Client: What surface of the target does the binder cover?

Consultant: A patch of strands and loops, with a helix at its edge, on a winged helix-turn-helix domain-containing protein from Bacteroides. The structures and binding effects we discuss are all inferred by computation, not observed in experiments.

Client: The target sequence, possibly one domain of the protein, is: MEIHLANLRYVYDSHEFYVDDRKIQVRPQSASLLLLFLKAPYYTVTKEEIISSLWRQGDSNAGDRVRRALSDLRAFFRENSVNLSIESSGYVHSLAVLKR

The starting design, a 90-residue minibinder, is: QNFDYEKAQEVLDAIEDAFENGPTAESLIKIANMIKDLFNEESVIQRVEEEKEEFEKSGDEELFLRFLFFIFPQATIEAVAEQAEEEANQ

Predicted structure:
Amino acid sequence: MEIHLANLRYVYDSHEFYVDDRKIQVRPQSASLLLLFLKAPYYTVTKEEIISSLWRQGDSNAGDRVRRALSDLRAFFRENSVNLSIESSGYVHSLAVLKR
Amino acid sequence: QNFDYEKAQEVLDAIEDAFENGPTAESLIKIANMIKDLFNEESVIQRVEEEKEEFEKSGDEELFLRFLFFIFPQATIEAVAEQAEEEANQ
């Protein structure tokens, strides 16, 4: 079973990510966050869902960690030419497909 | 025609208000109509109507709100890119 979005593909059985059919390595935290988005309704997640999924407990630094995790995932999209963006408003975040 | 950035901001403000204060069926339908009017594009209008029909069956306000936030920035990116291309060709 696989998930496809834009030029990104995830293979459940092998836990592998592909961009344009090339296998890529994803840092563990970025992989977890990306999968949270890919499995969410309309690829849309809240800050609370991110915190709960990645760290299991919130603390005073959770907001900073969410910002850093999102920034890292955005950098991953840029570095690997993934045709996705993360669109954010307040505490809600969604993947958007970029077209050329 | 130029993309209506003021109306787009109104849509975004309405979506954010729904997330912060809780959506209602009335507020969600208003946002959906604003999105259709803002973009006025067959593919966007059709997709919004399809998801509105699903919302009317399920009553799931949160799910429909997530759809509206999903479709709005994607449609905005496409509309702004189309306008920039038109301006470059003038």

How do they meet?

Consultant: Mostly through the binder's fourth helix, which lies across the target's Pro41 to Thr44 and Glu87 to Lys99. Its first and third helices add contacts. We compare each mutant with the parent, meaning the best design so far.

Client: Take R66L, in the fourth helix. The binder's Arg66 rests on the target's Thr44, hydrogen-bonds to its backbone and forms a salt bridge with Glu49.

Consultant: Predicted binding is much weaker, and no reliable pose emerges. Leucine can supply neither the hydrogen bond nor the charge, which probably explains the loss.

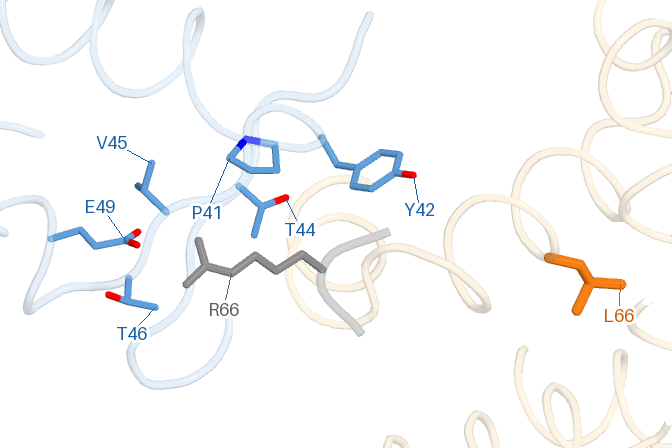
R66L laid onto the parent's pose, with the old side chain gray, the new one orange and target residues, including Thr44 and Glu49, blue. Each close-up shows one of several predicted models, with close polar atoms joined by dashes; the description keeps to bonds found in a majority of the models.

Client: What about F67W? The binder's neighboring Phe67 lies against the target's Tyr42.

Consultant: That is expected to hurt badly. The binder has no dependable placement, so I can only infer that the larger ring system fits poorly beside Tyr42.

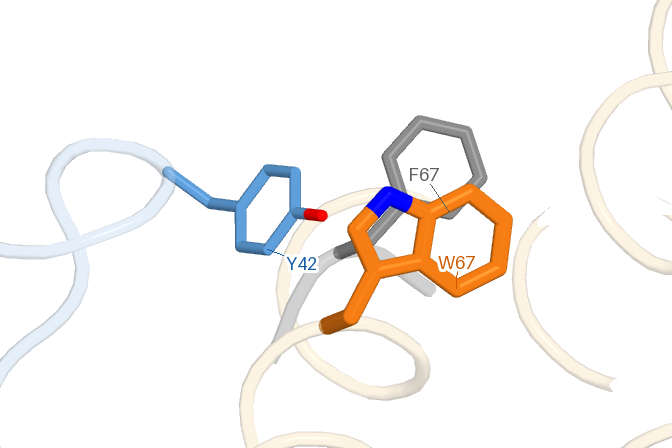
F67W with the target's Tyr42.

Client: And L63R with Q74E? The binder's Leu63 touches the target's Pro41 and Tyr42, while Gln74 hydrogen-bonds to the backbone of the target's Val97.

Consultant: The modelled interaction gets weaker, leaving the pose uncertain. Arginine brings charge to a hydrophobic contact, and glutamate lacks glutamine's hydrogen-bond donor. Either could be responsible.

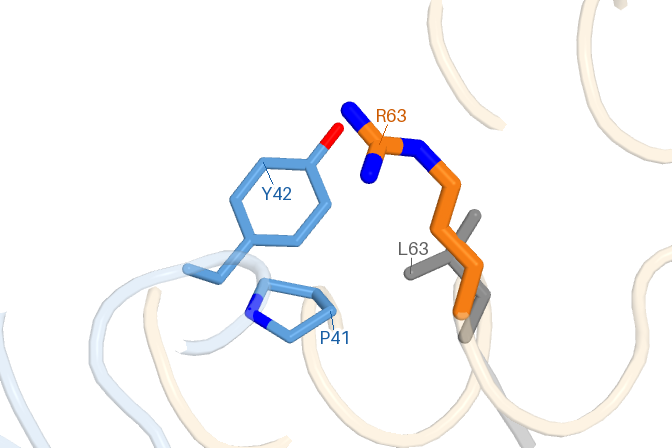
L63R with the target's Pro41 and Tyr42.

Client: How does F69N fare? The binder's Phe69 sits among the target's Glu87, Ser88, Ser89, Val92, His93 and Ser94.

Consultant: It is predicted to be damaging, with no convincing bound arrangement. A small, polar asparagine probably cannot cover the surface that the ring does.

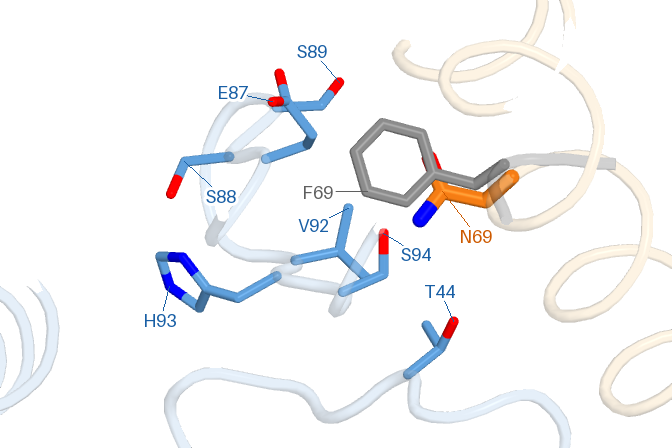
F69N with target residues including Glu87, Ser89, Val92, His93 and Ser94.

Client: Consider I77L. Farther along that helix, the binder's Ile77 leans on the target's Leu98.

Consultant: Predicted binding is essentially unchanged. Leucine touches the target's Glu87 instead, apparently trading one modest contact for another. The parent keeps isoleucine.

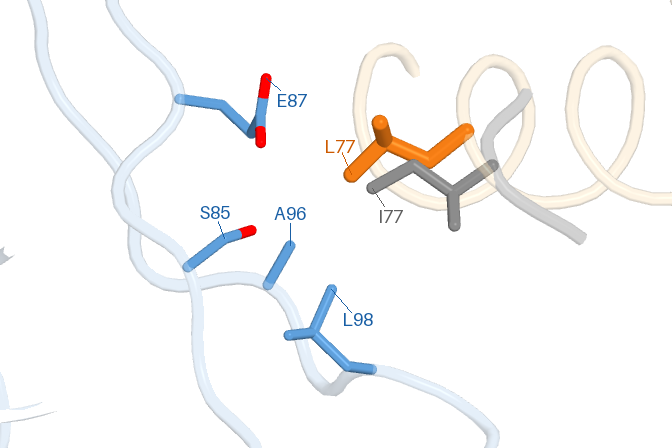
I77L with the target's Ser85, Glu87, Ala96 and Leu98.

Client: What does F69W do, where the binder's phenylalanine meets the target's stretch from Glu87 to Ser94?

Consultant: The modelled interaction gets weaker. Tryptophan touches Glu87, Ser88 and Val92 and hydrogen-bonds to Ser94, but gives up Ser89 and His93. In the binder's first helix, Glu20 gains a hydrogen bond and packing with the target's Tyr91, while Glu16 loses its hydrogen bond to Ser89. The bulkier ring seems to disturb the fit, and new hydrogen bonds do not compensate.

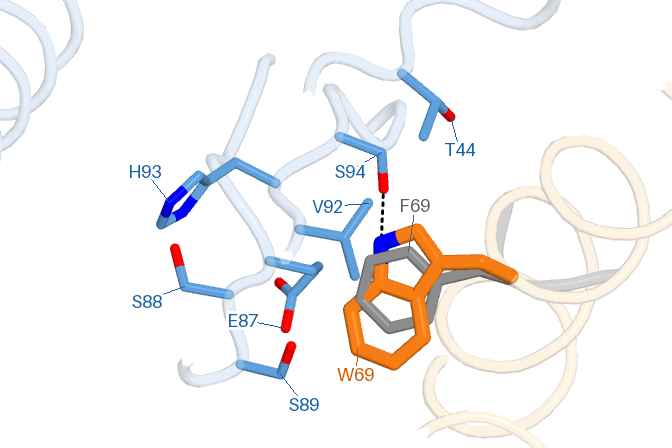
F69W with target residues including Glu87, Ser88, Val92 and Ser94.

Client: Suppose I77L comes with E78A. The binder's Ile77 contacts the target's Leu98, and Glu78 lies against the target's Lys99 in a salt bridge.

Consultant: The pair is expected to hurt. Leu77 only grazes the target's Glu87 and Ala96, and Ala78 makes no lasting contact. The binder's Gln74 picks up Ala96, while Phe69 loses Glu87. Since I77L alone is neutral, losing the salt bridge is the likelier cause.

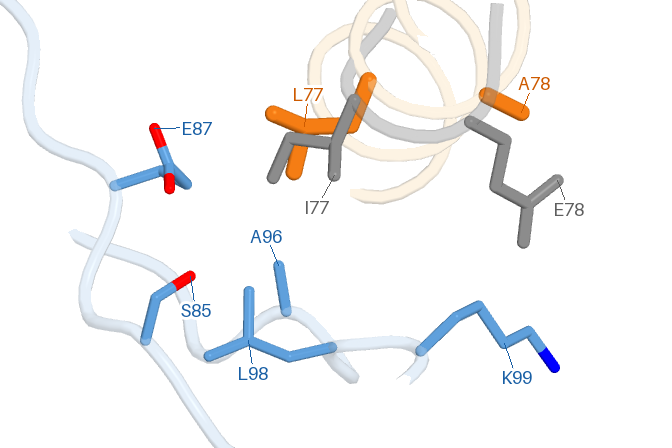
I77L and E78A with target residues including Glu87, Ala96, Leu98 and Lys99.

Client: What about F67I, replacing the binder's ring against the target's Tyr42?

Consultant: Predicted binding is far weaker, and the pose is unresolved. With tryptophan also doing poorly, the position seems to need phenylalanine's size and flat shape, beyond mere hydrophobicity.

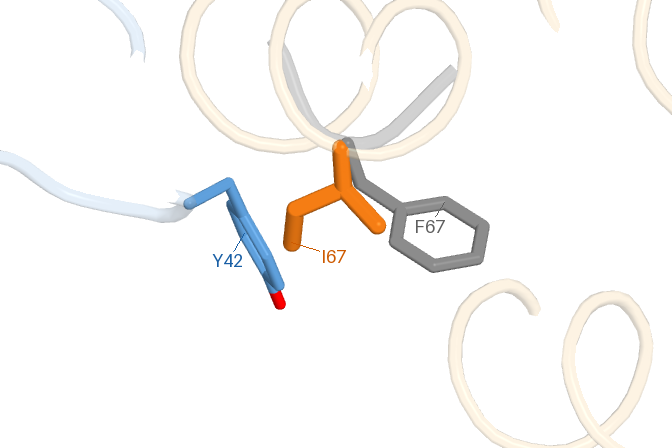
F67I laid onto the parent's pose, with the target's Tyr42.

Client: And R66H, where the binder's arginine reaches the target's Thr44 and Glu49?

Consultant: It is predicted to be severely damaging, with no trustworthy pose. Histidine is shorter and mostly uncharged, so it probably cannot bridge those partners.

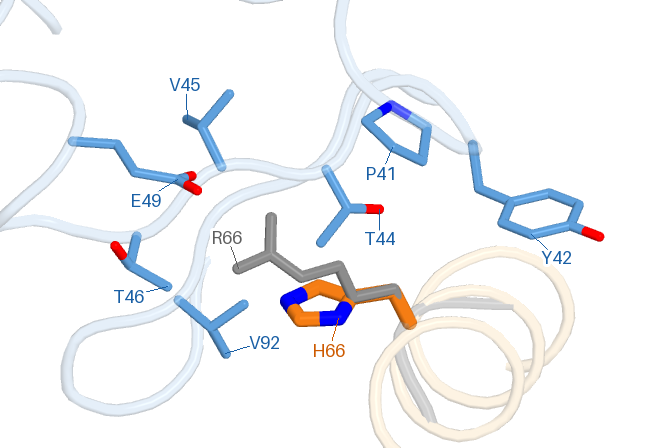
R66H laid onto the parent's pose, with target residues including Thr44 and Glu49.

Client: Take E51R with I77E. Glu51, in the binder's third helix, touches and hydrogen-bonds to the target's Tyr42, and Ile77 touches the target's Leu98.

Consultant: The modelled interaction gets much weaker, and the binder's position is unclear. One substitution reverses a charge beside Tyr42, and the other puts an acid near the target's acidic Glu87. Repulsion there is plausible, but the effects cannot be separated.

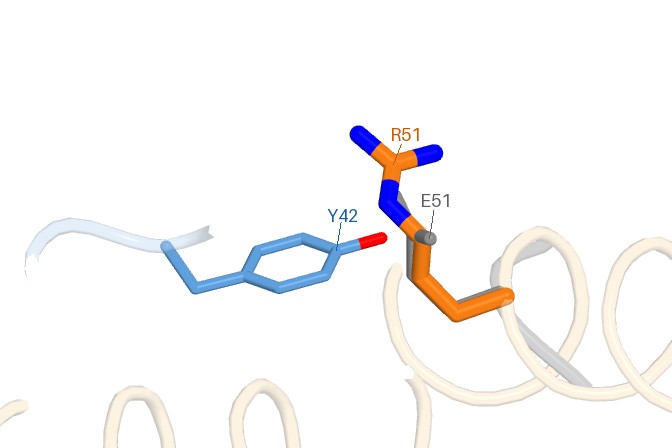
E51R laid onto the parent's pose, with the target's Tyr42.

Client: How about R66Q, again at the binder's link to the target's Thr44 backbone and Glu49?

Consultant: This is expected to hurt, though less than leucine or histidine, and it too lacks a reliable pose. Glutamine can donate hydrogen bonds but cannot form the salt bridge. Together, these mutants suggest that both reach and positive charge matter.

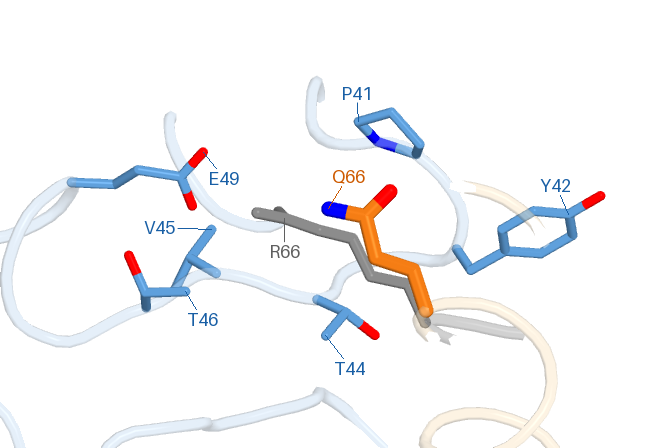
R66Q with target residues including Thr44 and Glu49.

Client: What happens with F70Y? The binder's Phe70 nestles against the target's Tyr42 and Tyr43.

Consultant: It is predicted to be tolerated, without a clear gain, so the parent stands. Tyrosine keeps both contacts, and the binder's Ile77 now touches the target's Glu87. There appears to be room for the hydroxyl.

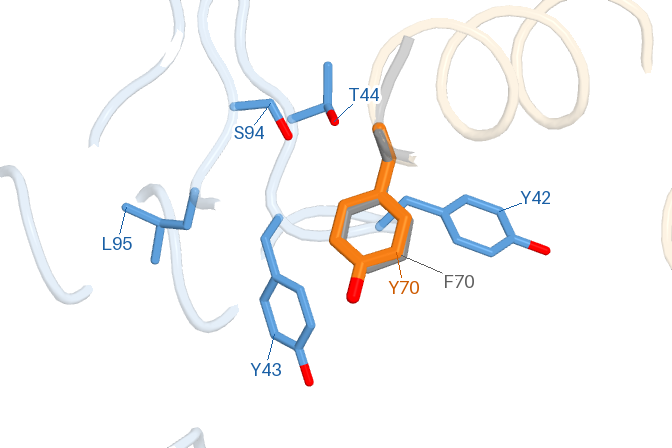
F70Y with target residues including Tyr42 and Tyr43.

Client: And V80E? The binder's Val80, in the fourth helix, has no persistent contact with the target.

Consultant: Predicted binding is stronger, and this mutant becomes the parent. Glutamate makes no persistent contact either, so the contacts do not explain the gain.

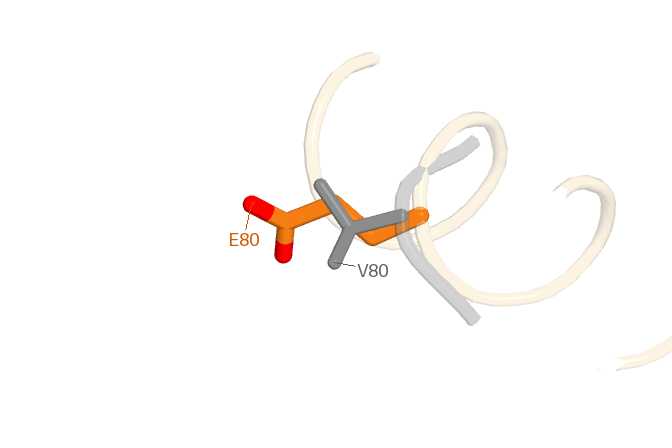
V80E, with no target residue close enough to be drawn.

Client: Consider P73V. The binder's Pro73 sits within the fourth helix, against the target's Glu87.

Consultant: The modelled interaction gets much stronger, so Val73 joins Glu80 in the parent. Valine still touches Glu87. The binder's Ile77 gains contact with Glu87 and Leu98, while Phe69 loses Ser88. Proline lacks the backbone hydrogen that a regular helix needs, so replacing it may let this helix seat better.

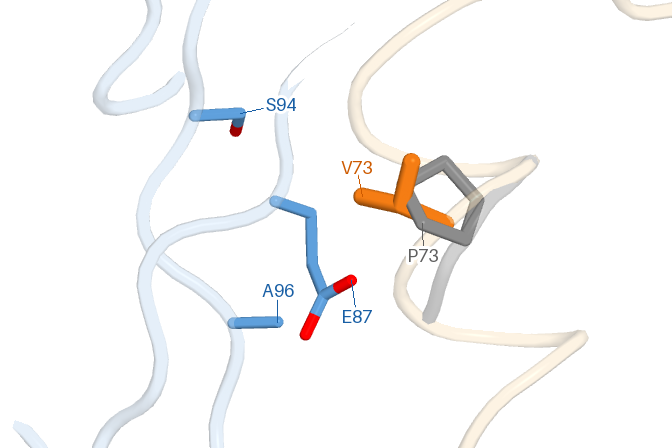
P73V with the target's Glu87, Ser94 and Ala96.

Client: What about F70W, at the binder's contact with the target's Tyr42 and Tyr43?

Consultant: Predicted binding is far weaker, with no credible pose, and the parent keeps phenylalanine. The larger ring may be hard to accommodate in this parent, though there are no contacts to confirm that.

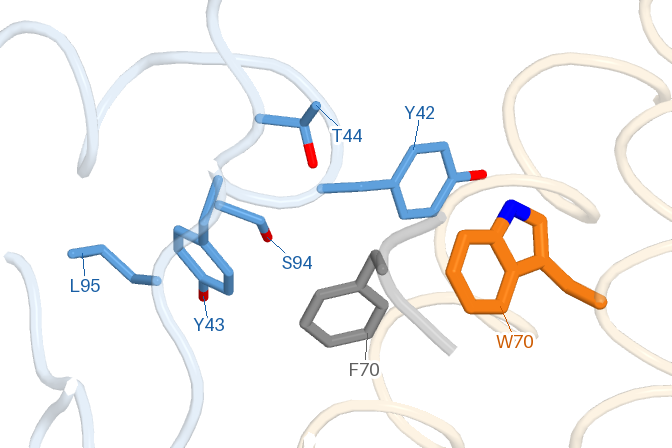
F70W laid onto the parent's pose, with target residues including Tyr42 and Tyr43.

Client: How does E51I fare? The binder's Glu51 has that hydrogen bond and packing with the target's Tyr42.

Consultant: The modelled interaction hardly changes, and the substitution is not kept. Isoleucine merely brushes Tyr42, while the binder's Ala81 reaches the target's Lys99. The hydrogen bond appears dispensable.

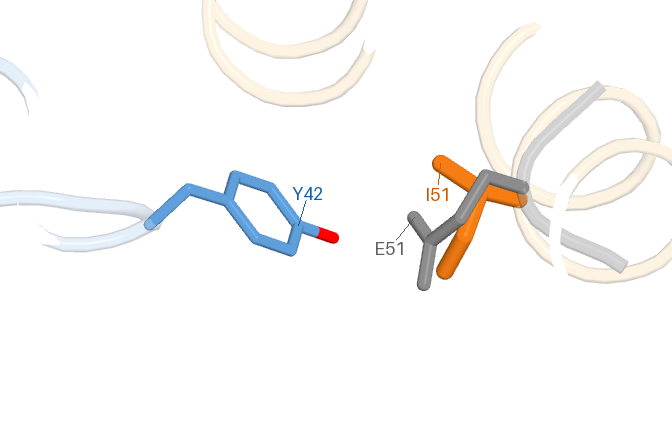
E51I with the target's Tyr42.

Client: And F19R? In this parent, Phe19 of the binder's first helix rests on the target's Val92.

Consultant: It is expected to hurt a great deal. Arginine still touches Val92, but the fourth helix's contacts change: Phe69 gains the target's Glu87 and Ser88 and loses His93, and Ile77 loses Glu87. A flexible, charged side chain probably suits this hydrophobic spot poorly, unsettling the wider fit.

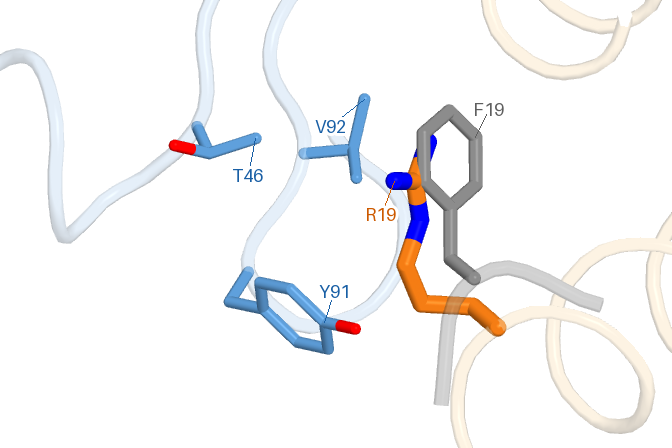
F19R with the target's Thr46, Tyr91 and Val92.

Client: Take F69M with E78R. The binder's Phe69 now contacts the target's Ser89, Val92, His93 and Ser94, and Glu78 only skims the target's Lys99.

Consultant: Together they are predicted to be damaging. Methionine touches the target's Thr44, Val92 and Ser94, losing Ser89 and His93. Arg78 finds no steady partner, and the binder's Phe19 adds the target's Thr46. The missing ring or a positive charge near Lys99 could be the cause, but neither is isolated.

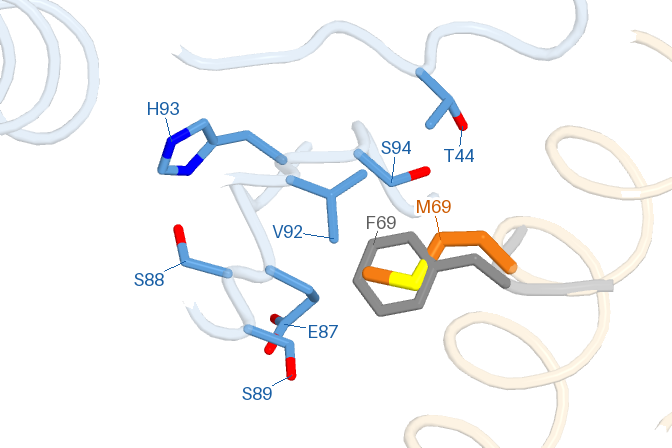
F69M with target residues including Thr44, Ser89, Val92, His93 and Ser94.

Client: What about F70W with I77K? The binder's Phe70 lies on the target's Tyr42 and Tyr43, and Ile77 on the target's Glu87 and Leu98.

Consultant: The combination is predicted to be advantageous and becomes the parent. Trp70 keeps only Tyr42, while Lys77 lies against Glu87 and forms a salt bridge with it. F70W alone does badly in the same parent, so lysine makes the difference here, plausibly by anchoring the helix enough to accommodate tryptophan. Without an I77K-only mutant, we cannot say whether tryptophan contributes anything.

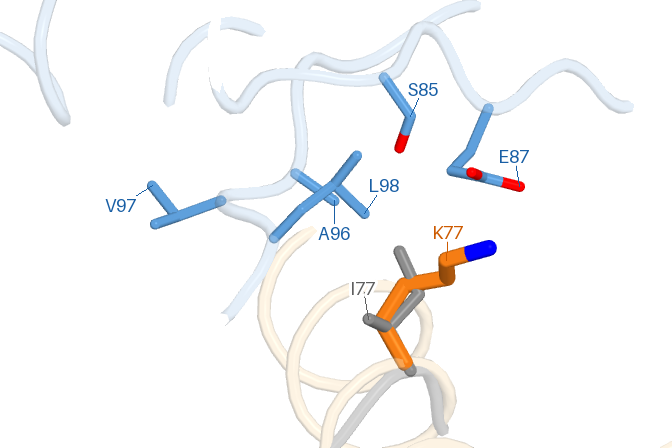
I77K with target residues including Glu87 and Leu98.

Client: Which design is best overall?

Consultant: The one carrying V80E, P73V, F70W and I77K. Its predicted binding is far stronger than the starting design's, and its interface is modelled with confidence.

Its sequence is: QNFDYEKAQEVLDAIEDAFENGPTAESLIKIANMIKDLFNEESVIQRVEEEKEEFEKSGDEELFLRFLFWIFVQATKEAEAEQAEEEANQ

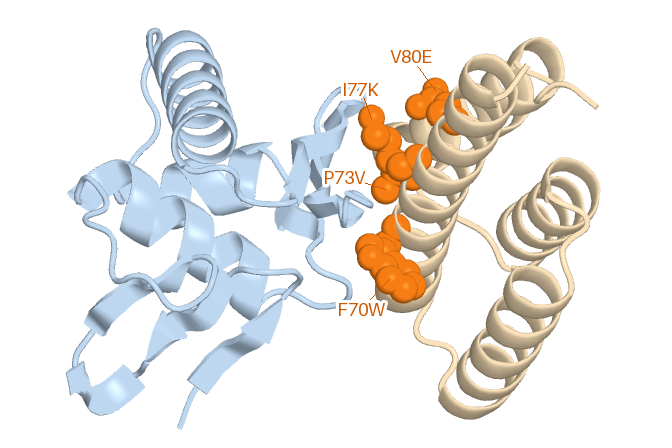
The final complex, with the target pale blue, the binder pale orange and side chains that differ from the start shown as orange spheres.

Client: So what does this target want from a binder?

Consultant: The predictions favor a helix with aromatic side chains at its center and charges matched to the target's. On the binder, that means arginine at 66 for the target's Thr44 backbone and Glu49, phenylalanine at 67 for Tyr42, and phenylalanine at 69 for Ser89 and Val92 through Ser94. Phe19 supports them against Val92. Position 70 takes phenylalanine or tyrosine, with tryptophan favored only alongside Lys77.

Farther along, they favor valine over proline at 73, lysine at 77 opposite the target's Glu87, and probably glutamate at 78 near Lys99. Glu80 is favored for reasons the contacts leave open. Leu63 and Gln74 are sensible to keep, though the evidence concerns only the pair, while position 51 can do without its hydrogen bond.

The predictions argue against replacing the binder's Arg66, resizing the rings at 67 or 69, putting arginine at 19 and, more tentatively, placing like charges opposite the target's Glu87 or Lys99.